User: What surface does this antibody Fv cover on its target, the FAD assembly factor SdhE from Candidatus Deianiraea vastatrix?

Target: MDDKVKKLIYQSSHRGCKETDFLLTNFAQENCINMSERELKVYEEFLSENDWDIYNWIVTNSNYEERYSFIIRGIYNNINVQKL

Starting Fv: VH: DVQLQESGPSLVKPSQTLSLTCSVTGDSITSGIWSWIRKFPGNRLEYMGFVTSNGYTRYNPSLKSRISITRDTSKNQYYLDLNSVTTEDTATYYCANNVGNYWGQGTLVTVSA VL: DIVLTQSPATLSVTPGNSVSLSCRASQSIRSSLHWYQQKSHESPRLLIKYASTLLSGIPSRFSGSGSGTDFTLSINSVETEDFGMYFCQQLYDLPLTFGGGTKLEIK

A model of the two together, with the target as the first chain:
């Protein structure tokens, strides 16, 4: 596994908010290995955002920059499917 | 730049519903998280809960059967309703943006027969 | 619920001296701790976010440190305007919780 991918998975699981910890861990473990180099860079920048902002974007599926949509929509869709 | 202002009654009788309004200026509540926090006599702070622009809410479990937080984005206002109050709900009530970045001036609500 | 214990409850200090205020969490909150100041008849004011980040406009004599369970707010050379209540708040797990406060008063 690429060292950059390992680092991003680690960062995704070590958040300042317990709920984003869980949500980002699952997303990163399932998706980071298949991201393009451009997507990995965007994901790295996304992980620098505030955890309560990330939480808000996920639970509302709104107010985030369009470049983050592949992250937010991916997580949002998984939450709604699991609630079924 | 964000300013928040609480309004509502200063006296509420036991068993009634406490209803407060937060008016927001300098920013729009169409994005973000909007909170209610209260301070009891004796300086104990309690985070009550929040609402998002699309109506998603999370409440302190100690209050969840009694609390409702709603919003009206067209008025740039959000609201607290606390049902079945007792004298133990006497506190200064604050609205706050996010989880506490900027606070309103606070409004004292006394619950007394 | 995550309990935050602030100590001491009251801290008396002569202006010009330095002080440290403690906040201890009942479990790790990583660095997800805010510090607030509340002066008499005022609303709480956010001083430090995420344990150590000083907000713009807050005097540099204020600083925060710590992670995990033990956190410290330090005030270098206390000024008369600094007297009042100080609260910590954890932002890691719902429900969000506050410490009981430390009153900083003139000696």

Expert: It covers a loop and helix spanning H14 to D21, and a largely helical stretch from N50 to N63. The light chain takes most of the former, the heavy chain most of the latter, and both meet at W52. Binder residues carry H: or L:, target residues have no prefix, and numbering is sequential along each chain. All structures and binding outcomes here are computed, not measured.

User: How does the candidate H:G32P fare?

Expert: It scores far below the starting design, our incumbent. The CDR-H1 glycine only grazes N56, and with proline the complex cannot be modelled reliably. The loop may need glycine's small size or backbone freedom.

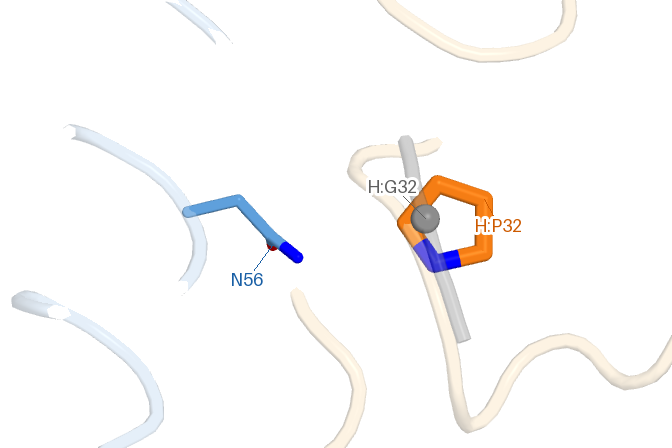
H:G32P beside target N56, with the old side chain gray, the new one orange and target residues blue. Here and below, any dashes link polar atoms that lie close in one sampled model; the text counts only contacts that most of the models share.

User: What about H:R58A?

Expert: Predicted affinity decreases. The CDR-H2 arginine forms a salt bridge with E19 and a hydrogen bond to Y55. The candidate's placement is uncertain, but alanine can supply neither interaction, which probably explains the loss.

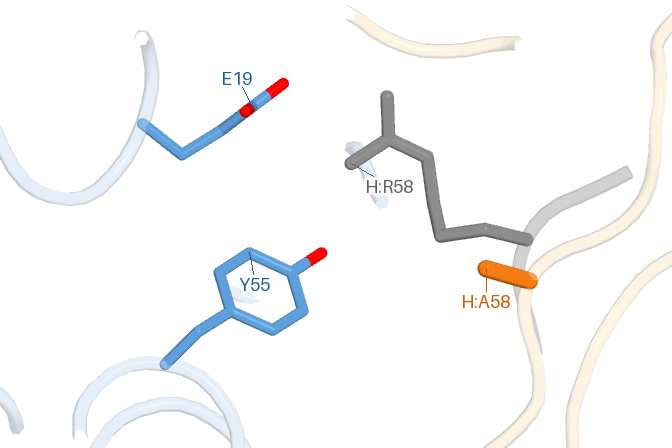
H:R58A with target E19 and Y55.

User: And H:T30S/L:L91E together?

Expert: The pair is predicted to be strongly deleterious. In the incumbent, H:T30 brushes N63, while the backbone of L:L91 in CDR-L3 hydrogen-bonds to W52. No dependable structure emerges for the candidate. A charge beside the tryptophan could be costly, but neither replacement is tested alone.

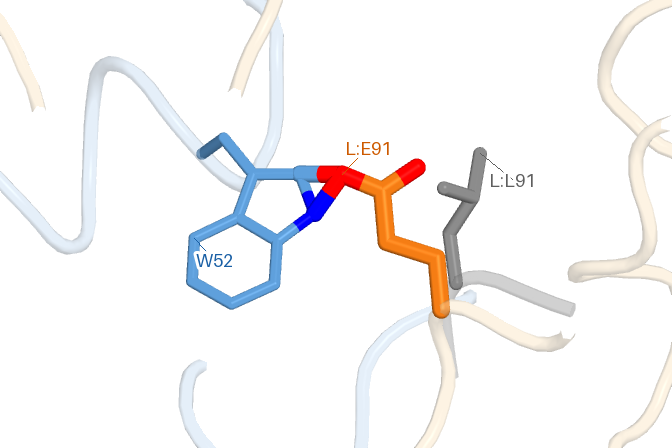
L:L91E beside target W52.

User: What does H:S53Q do?

Expert: It is predicted to boost binding and becomes the incumbent. Serine in this CDR-H2 position hardly reaches N63. Glutamine rests against it and hydrogen-bonds to N56, T60 and S62, although H:S31 loses its packing with N63. The longer amide apparently spans the gap to this polar patch.

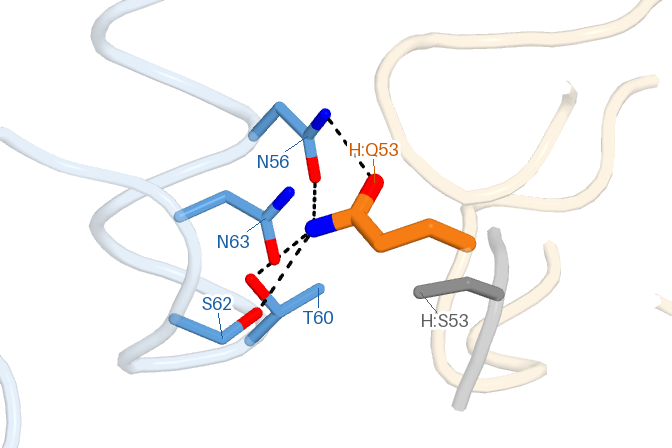
H:S53Q among target N56, T60, S62 and N63.

User: Suppose we add H:S31R/L:R30L.

Expert: Predicted affinity decreases sharply. H:S31 only skims N63, but L:R30 in CDR-L1 lies against H14, hydrogen-bonds to the R15 backbone and pairs with D21. Leucine cannot make those polar interactions, a plausible cause, though the candidate has no trustworthy placement and H:S31R may contribute.

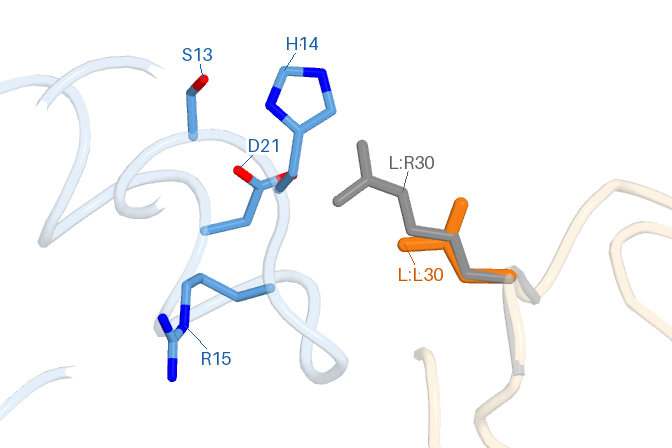
L:R30L, overlaid on the earlier design's pose, with target S13, H14, R15 and D21.

User: How does H:G32H compare?

Expert: It scores far below the incumbent, with no clear binding arrangement. Histidine and proline are very different substitutes for the glycine near N56, so their shared result suggests little tolerance for a side chain here.

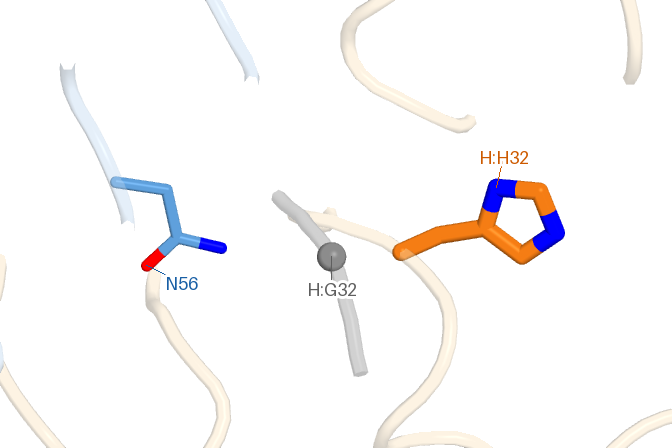
H:G32H, overlaid on the earlier design's pose, near target N56.

User: What happens with L:D93S?

Expert: It is predicted to be neutral and is not kept. This CDR-L3 position gives up its salt bridge with K18 but still leans on the lysine. New packing elsewhere may compensate: H:Q53 against T60, H:Y56 against V81 and H:R58 against L84.

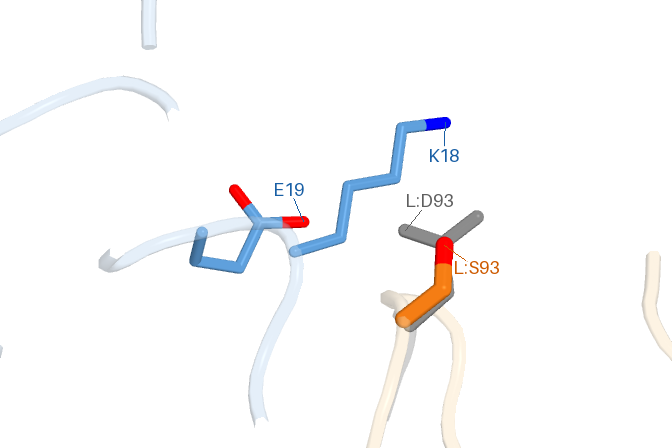
L:D93S with target K18 and E19.

User: And H:V99I?

Expert: Predicted affinity increases, so it joins H:S53Q in the incumbent. Both side chains sit against W52 from CDR-H3. The contact partner is unchanged, but isoleucine's extra carbon may fill the space beside the indole ring better.

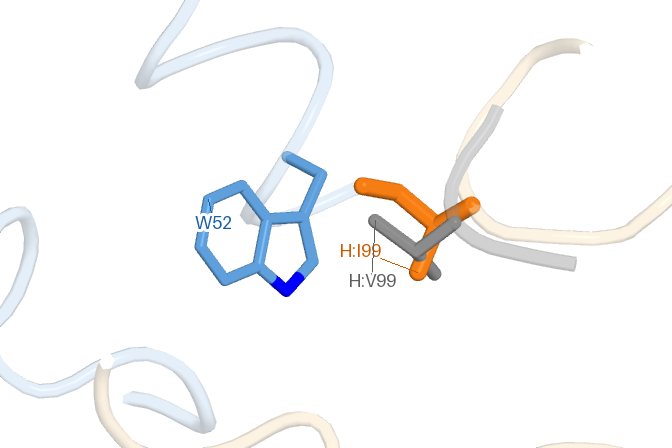
H:V99I beside target W52.

User: What is predicted for H:I33F?

Expert: It scores about level with the incumbent, which stays. The CDR-H1 isoleucine contacts W52 and N56, and phenylalanine also reaches Y55. The H:G32 backbone gains a hydrogen bond to N56, as does H:N54 to the T60 backbone. However, H:F50 loses contact with Y55, and H:Q53 shifts its packing from N63 to T60, so gains and losses may cancel.

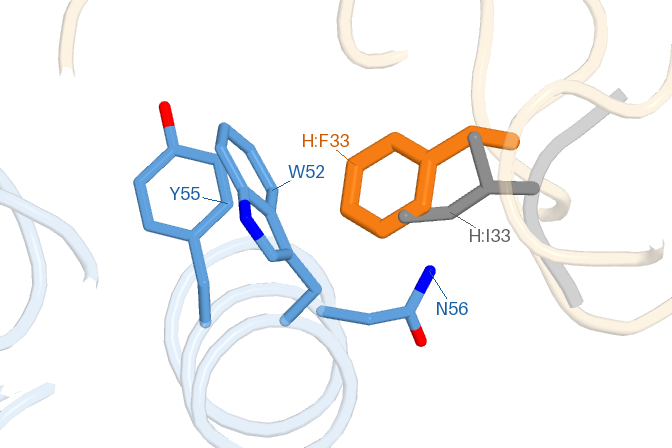
H:I33F with target W52, Y55 and N56.

User: How about L:R30K?

Expert: It is predicted to diminish binding. Lysine retains the D21 salt bridge but loses the contact with H14 and the hydrogen bond to the R15 backbone, while H:N54 gains one to the T60 backbone. Charge alone seems insufficient: arginine's flat, hydrogen-bonding tip probably suits this loop better.

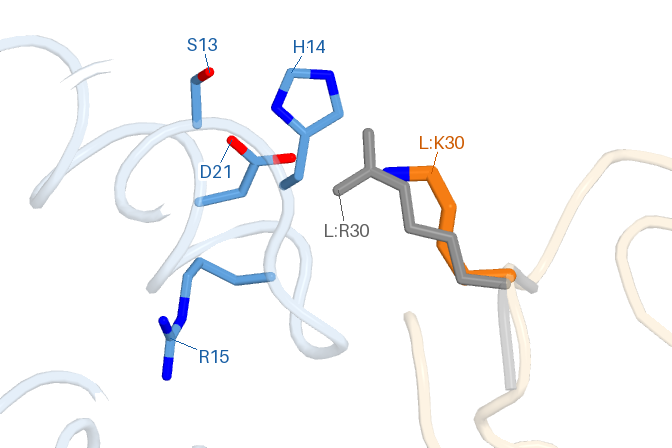
L:R30K with target S13, H14, R15 and D21.

User: Where does H:G32R/L:L94I land?

Expert: It scores far below the incumbent. Beforehand, H:G32 lies at the edge of N56 and L:L94 presses on W52; afterwards, the geometry is unresolved. Losing the glycine fits the earlier results, although branching closer to the backbone at L:94 could also matter.

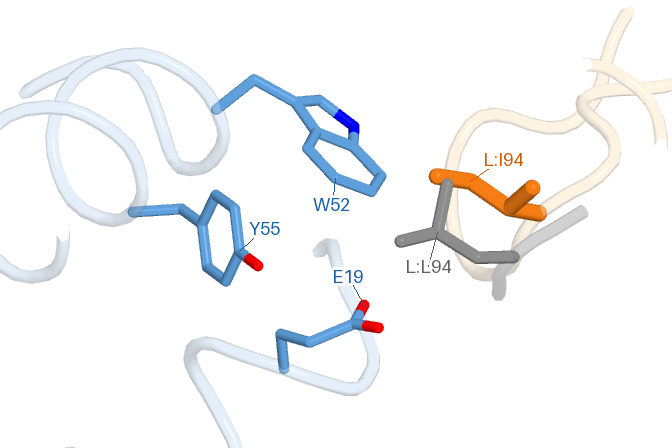
L:L94I with target E19, W52 and Y55.

User: What about combining H:I33F/L:D93S?

Expert: The combination is predicted to be beneficial, and both replacements enter the incumbent. Phenylalanine again adds Y55 to its contacts with W52 and N56, and serine touches K18 without a salt bridge. H:Y56 reaches V81, H:Q53 moves its packing from N63 to T60, and H:F50 leaves Y55. The L:L94 backbone also gains a hydrogen bond to E19, seen with neither replacement alone. Since each is neutral separately, they may together let the Fv settle differently.

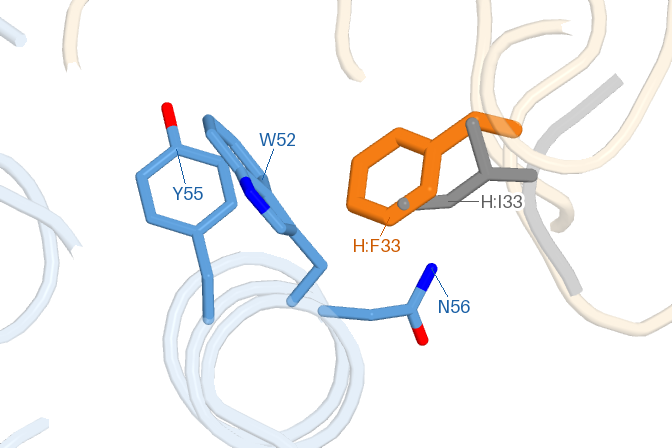
H:I33F, from the paired candidate, with target W52, Y55 and N56.

User: What follows from H:N54Q?

Expert: Predicted affinity decreases steeply. The CDR-H2 asparagine nestles against T60 and hydrogen-bonds to its backbone, whereas glutamine keeps only the packing. Neighbouring H:Q53 also loses its hydrogen bonds to N56 and T60 and its packing with T60, though L:R30 gains packing with R15. The extra length seems to disturb the local polar network.

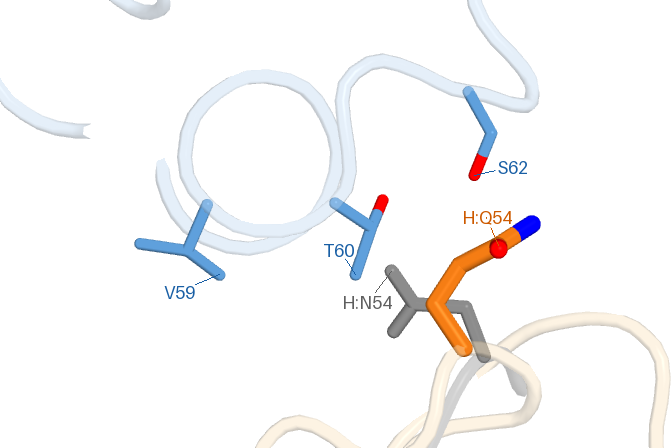
H:N54Q with target V59, T60 and S62.

User: And H:T57A?

Expert: The prediction is neutral, and threonine stays. Neither residue makes lasting contact with the target from this CDR-H2 position, which likely explains the indifference.

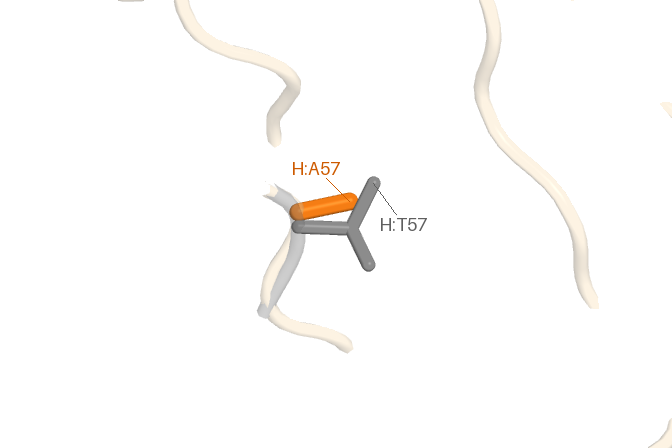
H:T57A, with no target residue close enough to draw.

User: How does L:S31G do?

Expert: Predicted affinity is essentially unchanged, so the incumbent stands. Neither serine nor glycine steadily engages the target here, and CDR-L1 appears to tolerate the added flexibility.

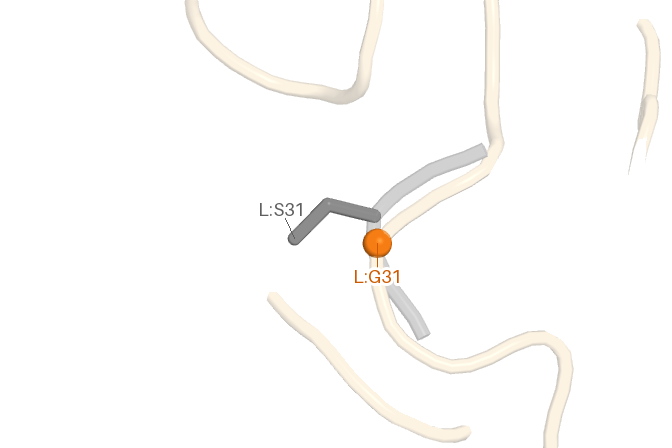
L:S31G, with no target residue within drawing range.

User: What of H:S31T/H:Y56K?

Expert: This pair is predicted to diminish binding greatly. H:S31 scarcely meets N63, whereas H:Y56 hydrogen-bonds to Y55 and lies against Y55, V59 and V81. Lysine is probably a poor match for that largely hydrophobic patch, but the candidate cannot be placed with confidence and the replacements' effects cannot be separated.

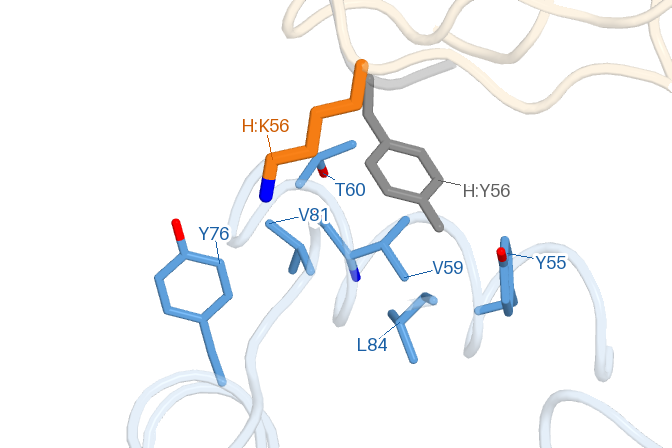
H:Y56K, overlaid on the earlier design's pose, with target Y55, V59, T60, Y76, V81 and L84.

User: What does H:N54S give?

Expert: It scores below the incumbent. Serine still touches T60 but lacks the hydrogen bond to its backbone, and H:Y56 loses V81. With both shorter and longer polar residues missing that bond, asparagine's reach appears to matter.

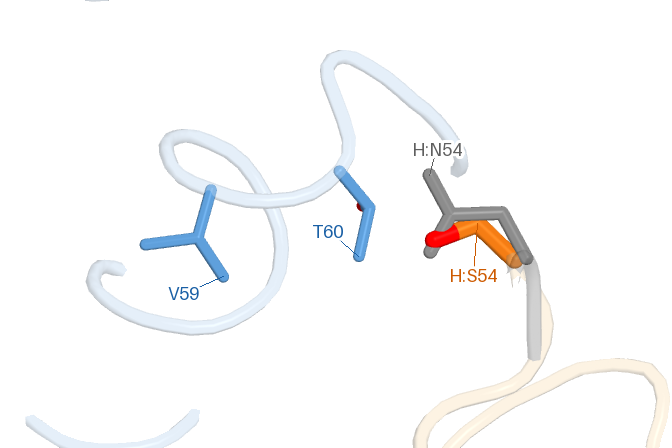
H:N54S with target V59 and T60.

User: And H:F33Y?

Expert: It is predicted to be neutral, so phenylalanine remains. Tyrosine preserves the packing with W52, Y55 and N56 and adds hydrogen bonds to the target backbone at W52 and N56. These may only repay the cost of stripping water from its hydroxyl.

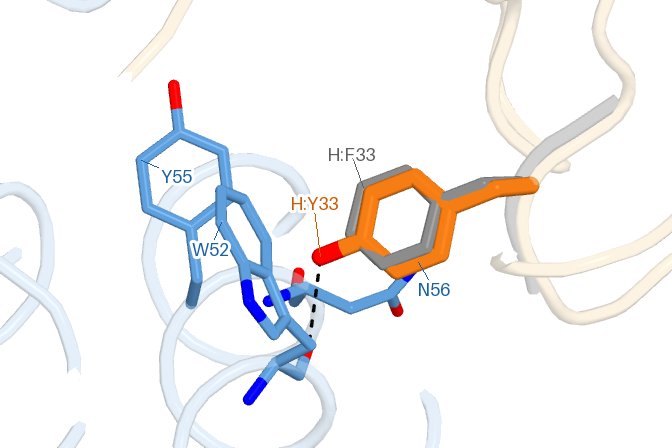
H:F33Y with target W52, Y55 and N56.

User: Which design comes out best overall?

Expert: The one carrying H:I33F/H:S53Q/H:V99I/L:D93S. It scores far above the start, and its interface is modelled with moderate confidence.

Final Fv: VH: DVQLQESGPSLVKPSQTLSLTCSVTGDSITSGFWSWIRKFPGNRLEYMGFVTQNGYTRYNPSLKSRISITRDTSKNQYYLDLNSVTTEDTATYYCANNIGNYWGQGTLVTVSA VL: DIVLTQSPATLSVTPGNSVSLSCRASQSIRSSLHWYQQKSHESPRLLIKYASTLLSGIPSRFSGSGSGTDFTLSINSVETEDFGMYFCQQLYSLPLTFGGGTKLEIK

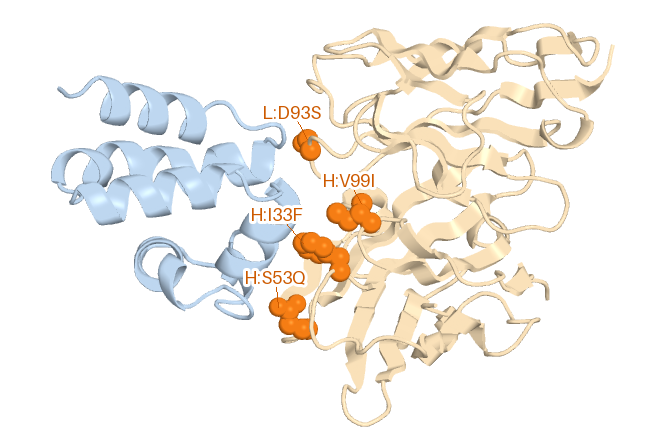
The whole final complex, target pale blue and binder pale orange, with side chains that differ from the start as orange spheres.

User: So what does this target want from a binder?

Expert: The predictions favor hydrophobic packing around W52, supplied by H:I99, H:F33, L:L94 and L:L96. Either phenylalanine or tyrosine serves at H:33, though phenylalanine's advantage over isoleucine appears only alongside L:S93. The polar patch of N56, T60 and S62 suits amides of particular lengths, glutamine at H:53 and asparagine at H:54, while the aromatic H:Y56 covers Y55, V59 and V81. Arginine is favored at H:58, facing E19, and at L:30, whose remaining contact in the final model is with the R15 backbone. Nearby, L:Y92 lies along G16 to K18.

The predictions argue against replacing H:G32, resizing H:N54 or removing either arginine. Charges at L:91 and H:56 also look risky, although that evidence comes only from paired replacements.